# Nanobody variants against a transport-associated OB domain protein

The target was the Transport-associated OB type 2 domain-containing protein from Mesorhizobium.

Target sequence: MFRSAGGLILPLPVGARPTDAAGRELVYGIRPEHIRATAQGMPGTVTLLEATGSEIFAKVDCAGEEIACLFRERLPLKQGAQIRIEVDRACAHLFDAKTGRRM

Starting nanobody, numbered sequentially: QWQLVESGGGLVQAGGSLRLSCTASGRTFSRNRMGWYRQTAGNEREWVAYISSSGRTNYADSVKGRFTISRDNAKNTVYLQMNSLKPEDTAVYYCAASDPNINLIGRGGLPDSWGQGTPVTVSS

Predicted structure:
């Protein structure tokens, strides 16, 4: 698992090896459209909402990390709402923080 | 194309204060994580602070308690208030923006846009 400085735990991307991550400073990358609202997801608080046509752009605070989400479904969200979100680990990436290269 | 333009640098005595500004042109940055970096001659750029699109802040240990990053999305501007300046704060300061189309979770992020820099000199 990937752990942020604030204690946020994210699943390792598909194909990521724990040994490649050992001892390195990493950045976890995930596009907003690859995050879904789910019953099993990690808990968060909605801090920003923008409705754009049939989509909702949201910022969700998860353990002190601000996560951008683009939801393509109608959700009755308000600022301050509690929500659970889940990343698609097939679409997640790890980067070396020093070089910016994808691992 | 958008540009990030820093201003507010200059010469100041140790213990003094400066306020740096970074204004984006060509686009709004309301969705971008913004940061400040600094660089001394012969060294890599050093992350100083970042501010999220919602206003959450983080700082390098070397500047905690002395520097404050803030943003004004209506003016498309990010600020770095630098107090209790020390000679070791002498550097060229760069404003940076991260791509808003990807979440980059980790210290400093991975900026993809940079300003030209504004020099700061702190004399003893």
């Amino acid at each position: 698992m990937f752990r942020s400085a604030g204690g946020l735990i994210l699943p390792l991307p598909v194909g990521a090896r724990p040994t490649d991550a050992a001892g390195r400073e990493l950045v976890y990358g995930i596009r907003p459209e690859h995050i879904r609202a789910t019953a099993q997801g990690m808990p968060g608080t909605v801090t920003l909402l923008e409705a754009t046509g049939s989509e909702i752009f949201a910022k969700v605070d998860c353990a002190g990390e601000e996560i951008a989400c683009l939801f393509r479904e109608r959700l009755p969200l308000k600022q301050g709402a509690q929500i659970r979100i889940e990343v698609d680990r097939a679409c997640a990436h790890l980067f070396d923080a020093k070089t910016g290269r994808r691992m | 194309q958008w540009q990030l333009v820093e201003s507010g640098g200059g010469l100041v005595q140790a213990g003094g204060s400066l306020r740096l500004s970074c204004t984006a042109s060509g686009r709004t940055f309301s969705r971008n994580r913004m940061g400040w970096y600094r660089q001394t001659a012969g060294n890599e750029r050093e992350w100083v602070a970042y501010i999220s699109s919602s206003g959450r802040t983080n700082y390098a240990d070397s500047v905690k308690g002395r520097f404050t990053i803030s943003r004004d999305n209506a003016k498309n501007t990010v600020y770095l208030q630098m107090n209790s300046l020390k000679p070791e704060d002498t550097a060229v300061y760069y404003c940076a923006a991260s791509d808003p189309n990807i979440n980059l979770i980790g210290r400093g992020g991975l900026p993809d846009s940079w300003g030209q820099g504004t020099p700061v000199t702190v004399s003893s």

All structures and binding effects here are model predictions, and experiments might show something different.

## Arg56Lys

Arg56Lys, in the binder's CDR2, had an essentially neutral predicted effect, so the starting design remained the parent, the best design so far. Lysine formed the same salt bridge with target Asp61 as arginine, suggesting that either positive side chain could serve.

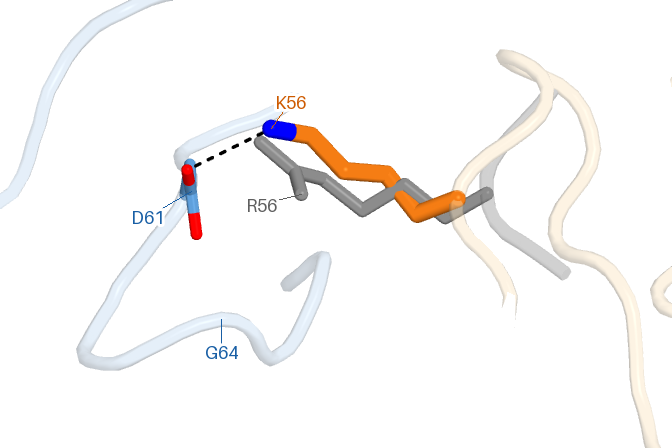
Arg56Lys near target Asp61 and Gly64, with the old side chain gray, the new one orange and target residues blue. The close-ups each come from a single predicted structure, whose polar contacts are dashed; the discussion ignores those that don't recur across predictions.

## Arg56Ser and Ile102Trp

Pairing Arg56Ser with Ile102Trp in CDR3 was also about neutral in the prediction, and neither was kept. Serine gave up the salt bridge to target Asp61. Tryptophan retained isoleucine's packing against target Gly29, Ile30 and Arg31 and added His93 and Phe95. A loss and a gain may have cancelled.

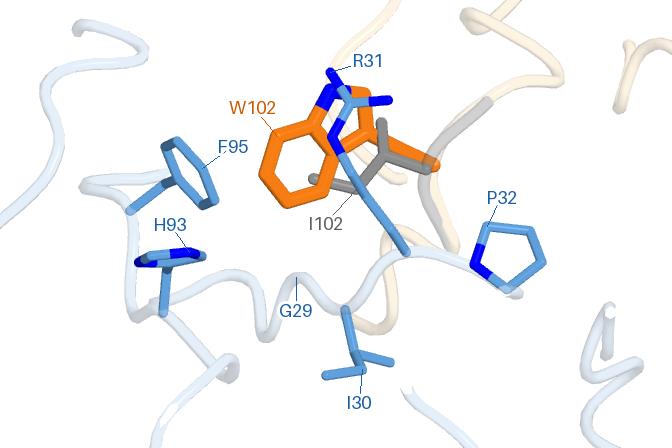
Ile102Trp with target Gly29 to Pro32, His93 and Phe95.

## Arg31Asn

The CDR1 edit Arg31Asn left predicted binding about the same and was not retained. The salt bridge to target Glu50 disappeared, as did binder Ser53's hydrogen bonds to target Lys59 and Glu66, while binder Arg56 gained one to the target's Gly64 backbone. The Glu50 pairing appeared dispensable.

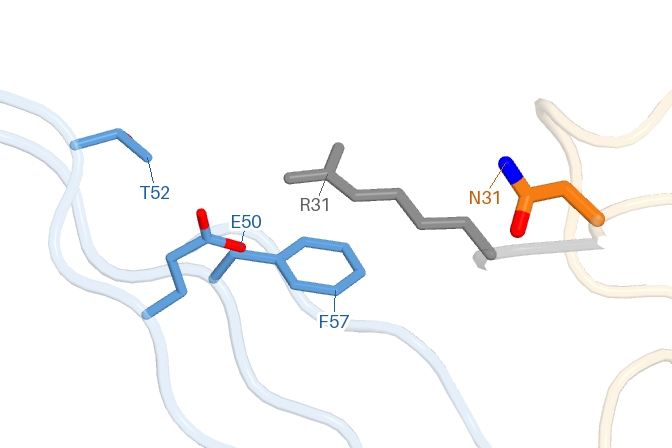
Binder Arg31Asn with target Glu50, Thr52 and Phe57.

## Asn103Ile

For Asn103Ile in CDR3, the predicted effect was strongly negative. Asparagine had nestled against target Ile30, Ile67 and Ala68, hydrogen bonding to the backbones of Ile30 and Ala68. The variant could not be placed reliably, but a branched, nonpolar side chain would plausibly leave those backbone groups unsatisfied.

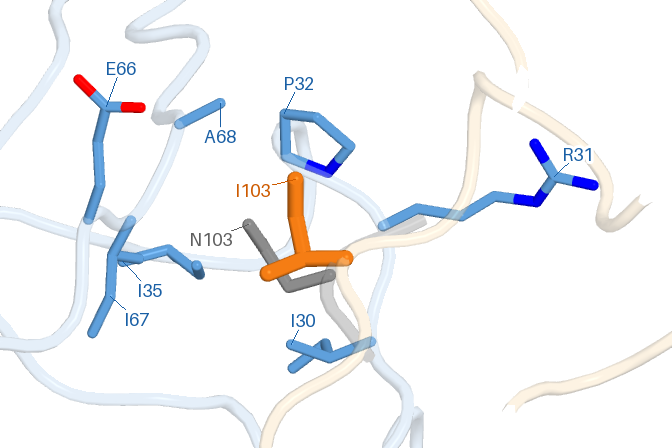
Asn103Ile among target residues including Ile30, Ile67 and Ala68.

## Ile102Trp and Asn103Ser

Together, Ile102Trp and Asn103Ser had a positive predicted effect and gave a new parent. Tryptophan again extended the packing to target His93 and Phe95. Serine kept the main-chain pairing with target Ile30 and the hydrogen bond to Ala68, but lost the side-chain bond to Ile30 and the contact with Ile67. Elsewhere, the CDR2 serines lost some contacts with target Glu66. Neither edit was tested alone, so the gain belonged to the pair.

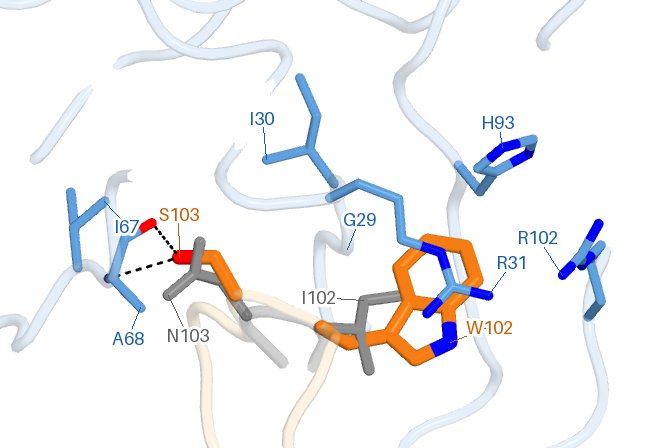
Ile102Trp and Asn103Ser with target residues including Ile30, Arg31, Ala68 and His93.

## Leu110Ala

Shortening a CDR3 side chain with Leu110Ala had a strongly positive predicted effect, and the edit was carried forward. Alanine rested against target Phe95 as leucine had, and binder Pro111 now met target Gly100. The smaller residue may have let the loop settle closer, though the contacts changed little for so large a gain.

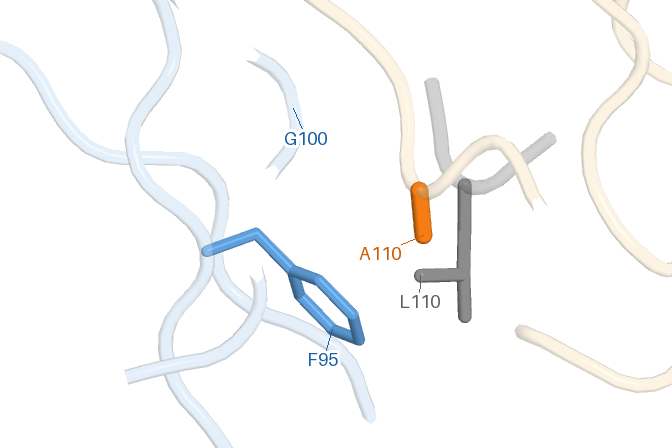
Leu110Ala beside target Phe95 and Gly100.

## Arg56Tyr and Gly109Trp

This step combined Arg56Tyr with Gly109Trp in CDR3, and the predicted effect was strongly negative. In this parent, Arg56 formed salt bridges with target Asp61 and Glu66, whereas tyrosine found no lasting partner. Tryptophan, like glycine, only grazed the target around Val27 and Gly100, and binder Pro111 lost its packing. Lost charge, added bulk or both could have been responsible.

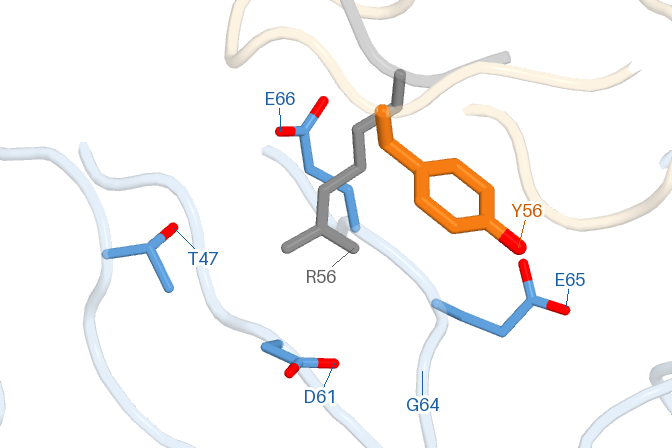
Arg56Tyr with target residues including Asp61, Gly64 and Glu66.

## Gly108Ile

Gly108Ile in CDR3 was strongly negative for predicted binding. Isoleucine packed against target Glu25 and Ala97, where glycine had made little contact, but binder framework residue Trp47 lost its backbone hydrogen bond and packing with target Lys98. The added bulk may have shifted the neighboring framework.

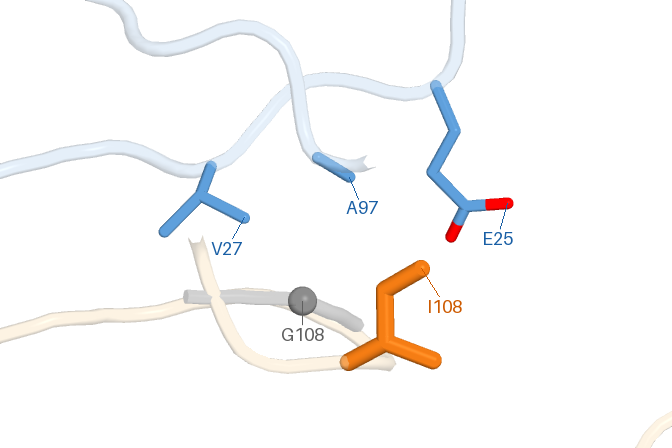
Gly108Ile with target Glu25, Val27 and Ala97.

## Trp102Phe

With Trp102Phe the predicted effect was positive, and this variant became the parent. Phenylalanine kept the contacts with target Gly29, Ile30, Arg31, His93 and Phe95, dropping only target Arg102. The smaller ring may have fitted this patch more comfortably, although no new contact explained the gain.

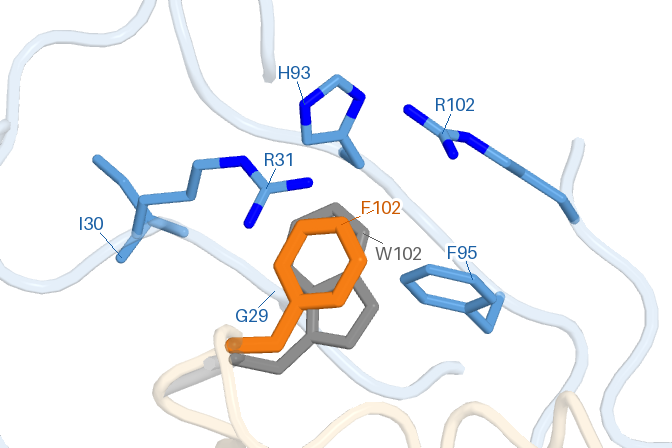
Binder Trp102Phe with target Gly29 to Arg31, His93, Phe95 and Arg102.

## Ala110Gly

Trimming further with Ala110Gly had a negative predicted effect, so alanine stayed. Glycine only brushed target Phe95, and binder Pro111 no longer rested on target Gly100. Since alanine also outranked leucine, a methyl group seemed to provide contact without crowding. Glycine may also have loosened the loop.

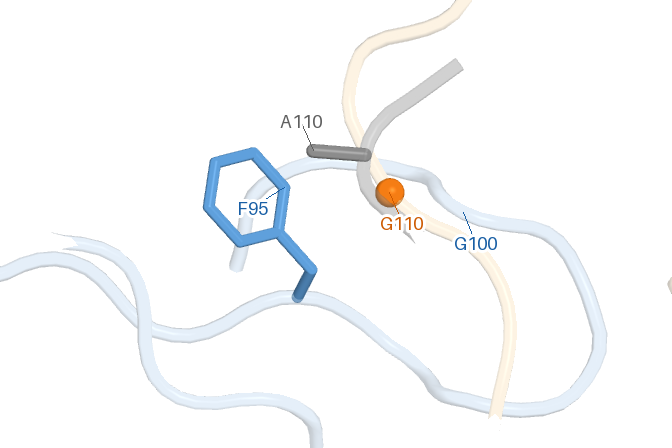
Ala110Gly beside target Phe95 and Gly100.

## Asn101Asp

The CDR3 edit Asn101Asp was predicted to be roughly neutral, leaving the parent unchanged. Asparagine had lain at the edge of target Arg31 and Pro32. Aspartate made a backbone hydrogen bond to that arginine but no salt bridge, which may explain why the complementary charge brought no benefit.

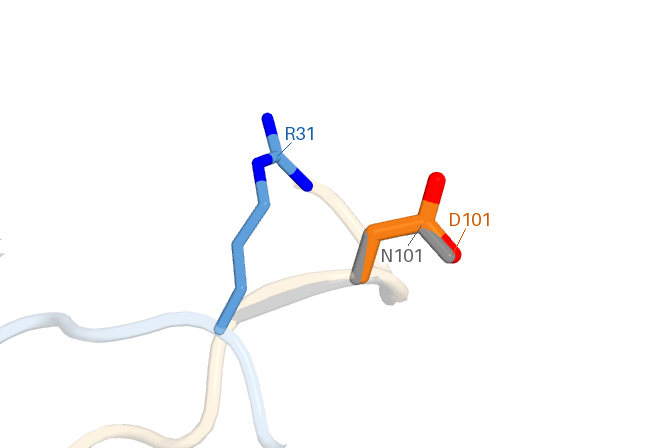
Asn101Asp beside target Arg31.

## Gly106Glu

A strongly negative predicted effect followed from Gly106Glu in CDR3. The glycine backbone had hydrogen bonded to target Glu65, and the variant yielded no dependable bound arrangement. Glutamate probably brought both crowding and charge repulsion to this spot.

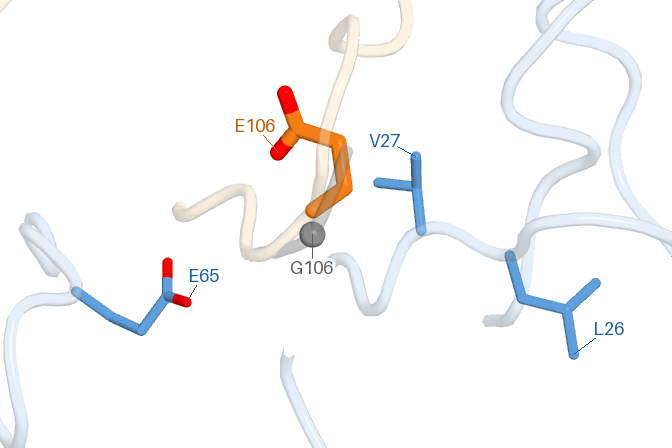
Gly106Glu with target Leu26, Val27 and Glu65.

## Arg107Leu and Gly109Leu

The CDR3 pair Arg107Leu and Gly109Leu had a strongly negative predicted effect. Arginine had packed against target Glu25 and formed a salt bridge with it. Both leucines merely skimmed the target around Val27, apparently offering little in exchange, though their separate costs were unresolved.

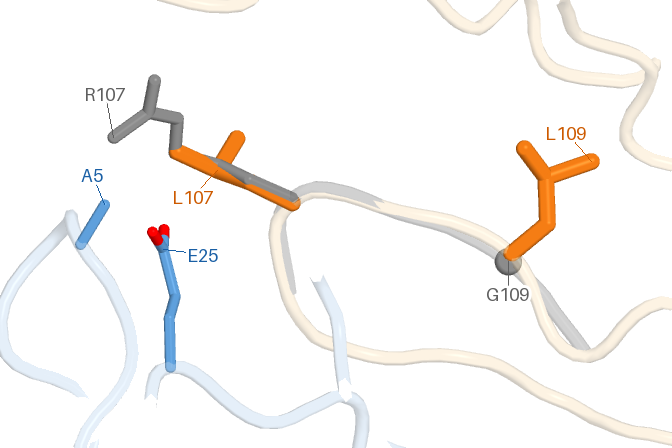
Arg107Leu and Gly109Leu with target Ala5 and Glu25.

## Arg56Asn and Arg107Tyr

When Arg56Asn and Arg107Tyr were combined, the predicted effect was again strongly negative. The salt bridges to target Asp61, Glu66 and Glu25 all vanished. Asparagine scarcely reached Glu66, and tyrosine lay against target Ala5 instead. Removing positive charge opposite both acidic patches was a likely cause.

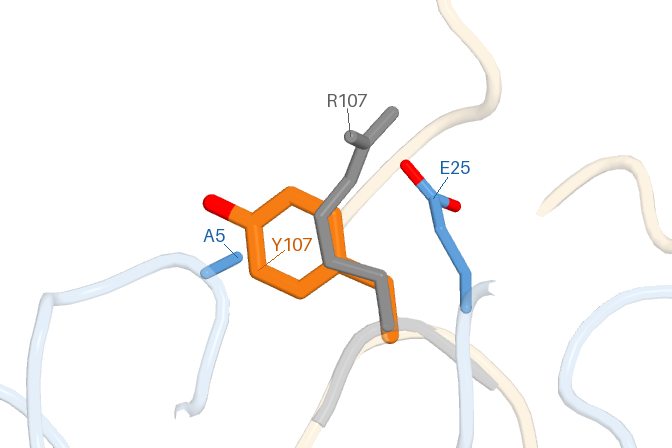
Arg107Tyr with target Ala5 and Glu25.

## Ile105His

Ile105His in CDR3 came out strongly negative in the prediction. Isoleucine had packed against target Phe2, Tyr28, Glu65 and Ile67. Histidine kept the backbone pairing with Tyr28 and hydrogen bonded to Glu65, but packed only against Ile67, and binder Arg56 lost its salt bridge to target Glu66. A polar ring seemed a poor match for this largely hydrophobic site.

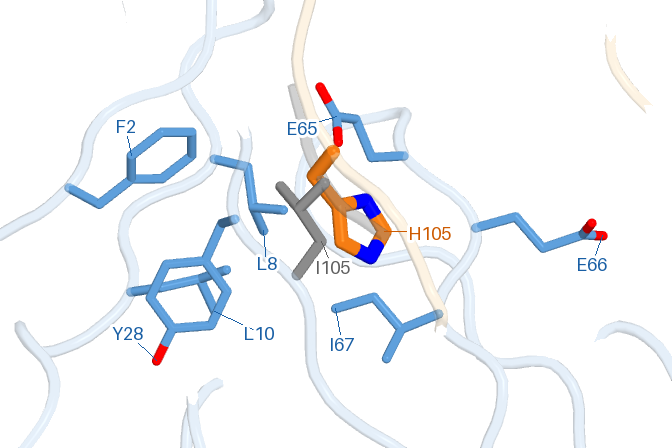
Ile105His among target residues including Phe2, Tyr28, Glu65 and Ile67.

## Ser54Asp and Pro111Ser

The predicted effect of Ser54Asp in CDR2 with Pro111Ser in CDR3 was strongly negative. Ser54 had hydrogen bonded to target Glu66, whereas aspartate put a like charge beside it. Ser111 replaced proline's packing on target Gly100 with a backbone hydrogen bond. Repulsion and a more flexible loop could each have contributed.

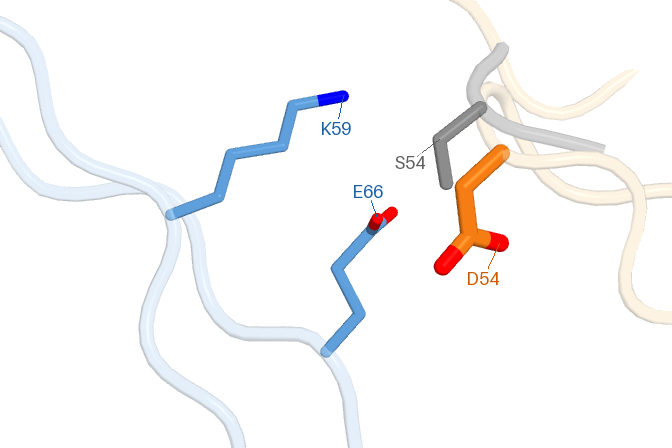
Ser54Asp with target Lys59 and Glu66.

## Ser53Arg and Asn101Ser

Ser53Arg in CDR2, made alongside Asn101Ser, had a strongly negative predicted effect. Arginine lost serine's hydrogen bond to target Lys59, and binder Arg56 lost its salt bridge to target Glu66. Ser101 gained a hydrogen bond to target Arg31. A long cation near Lys59 may have disturbed CDR2, but this step did not isolate it.

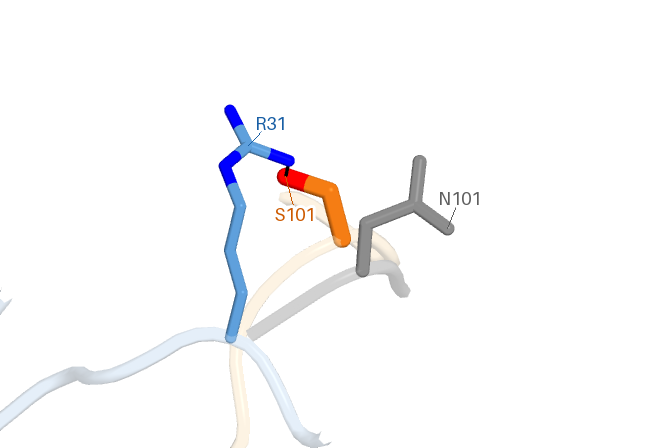
Asn101Ser beside target Arg31.

## Pro111Tyr

On its own, Pro111Tyr was strongly negative for predicted binding. Tyrosine made only glancing contact with target Gly100, where proline had packed, and binder Ile105 lost its contact with target Phe2. Proline's rigid ring may have helped hold CDR3 in shape.

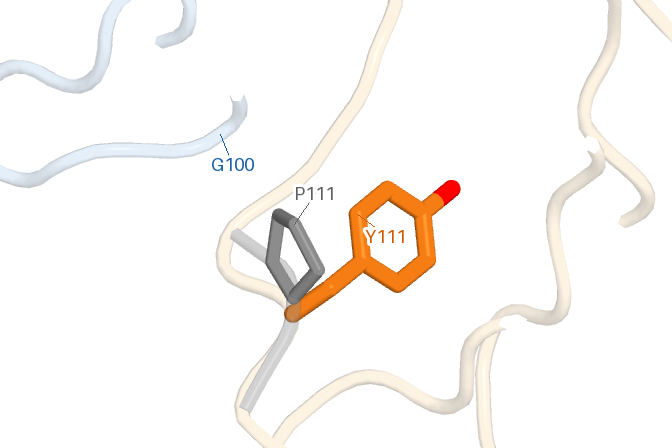
Pro111Tyr beside target Gly100.

## Ile102Phe, Asn103Ser and Leu110Ala together

The best design carried Ile102Phe, Asn103Ser and Leu110Ala. Their combined predicted effect relative to the start was strongly positive, and the interface was modelled with confidence.

Final sequence: QWQLVESGGGLVQAGGSLRLSCTASGRTFSRNRMGWYRQTAGNEREWVAYISSSGRTNYADSVKGRFTISRDNAKNTVYLQMNSLKPEDTAVYYCAASDPNFSLIGRGGAPDSWGQGTPVTVSS

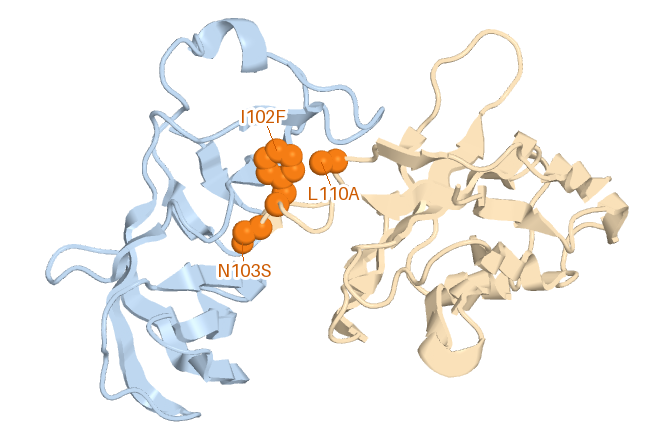
The final complex, with the target pale blue, the binder pale orange and side chains that differ from the start as orange spheres.

## What this target wants from a binder

The predictions favored a closely fitted CDR3, with binder residues 103 and 105 pairing backbone to backbone with target Ile30 and Tyr28. The preferred side chains were phenylalanine at 102, reaching target His93 and Phe95, a small hydrogen-bonding residue at 103, and hydrophobic isoleucine at 105. Further along, the loop did best with glycine at 106 and 108, alanine at 110 and proline at 111.

Around this core, the predictions favored positive residues at binder 56 and 107, facing target Asp61, Glu66 and Glu25, and serines at binder 53 and 54, bonding to target Lys59 and Glu66. These preferences, like that for binder Gly109, rested mainly on paired edits and were less certain. Binder positions 31 and 101 each tolerated a substitution.

The predictions argued against bulk at binder positions 108 to 111, acidic side chains beside target Glu65 or Glu66, a branched nonpolar residue at 103, a polar ring at 105, and removing the side chain at 110 altogether.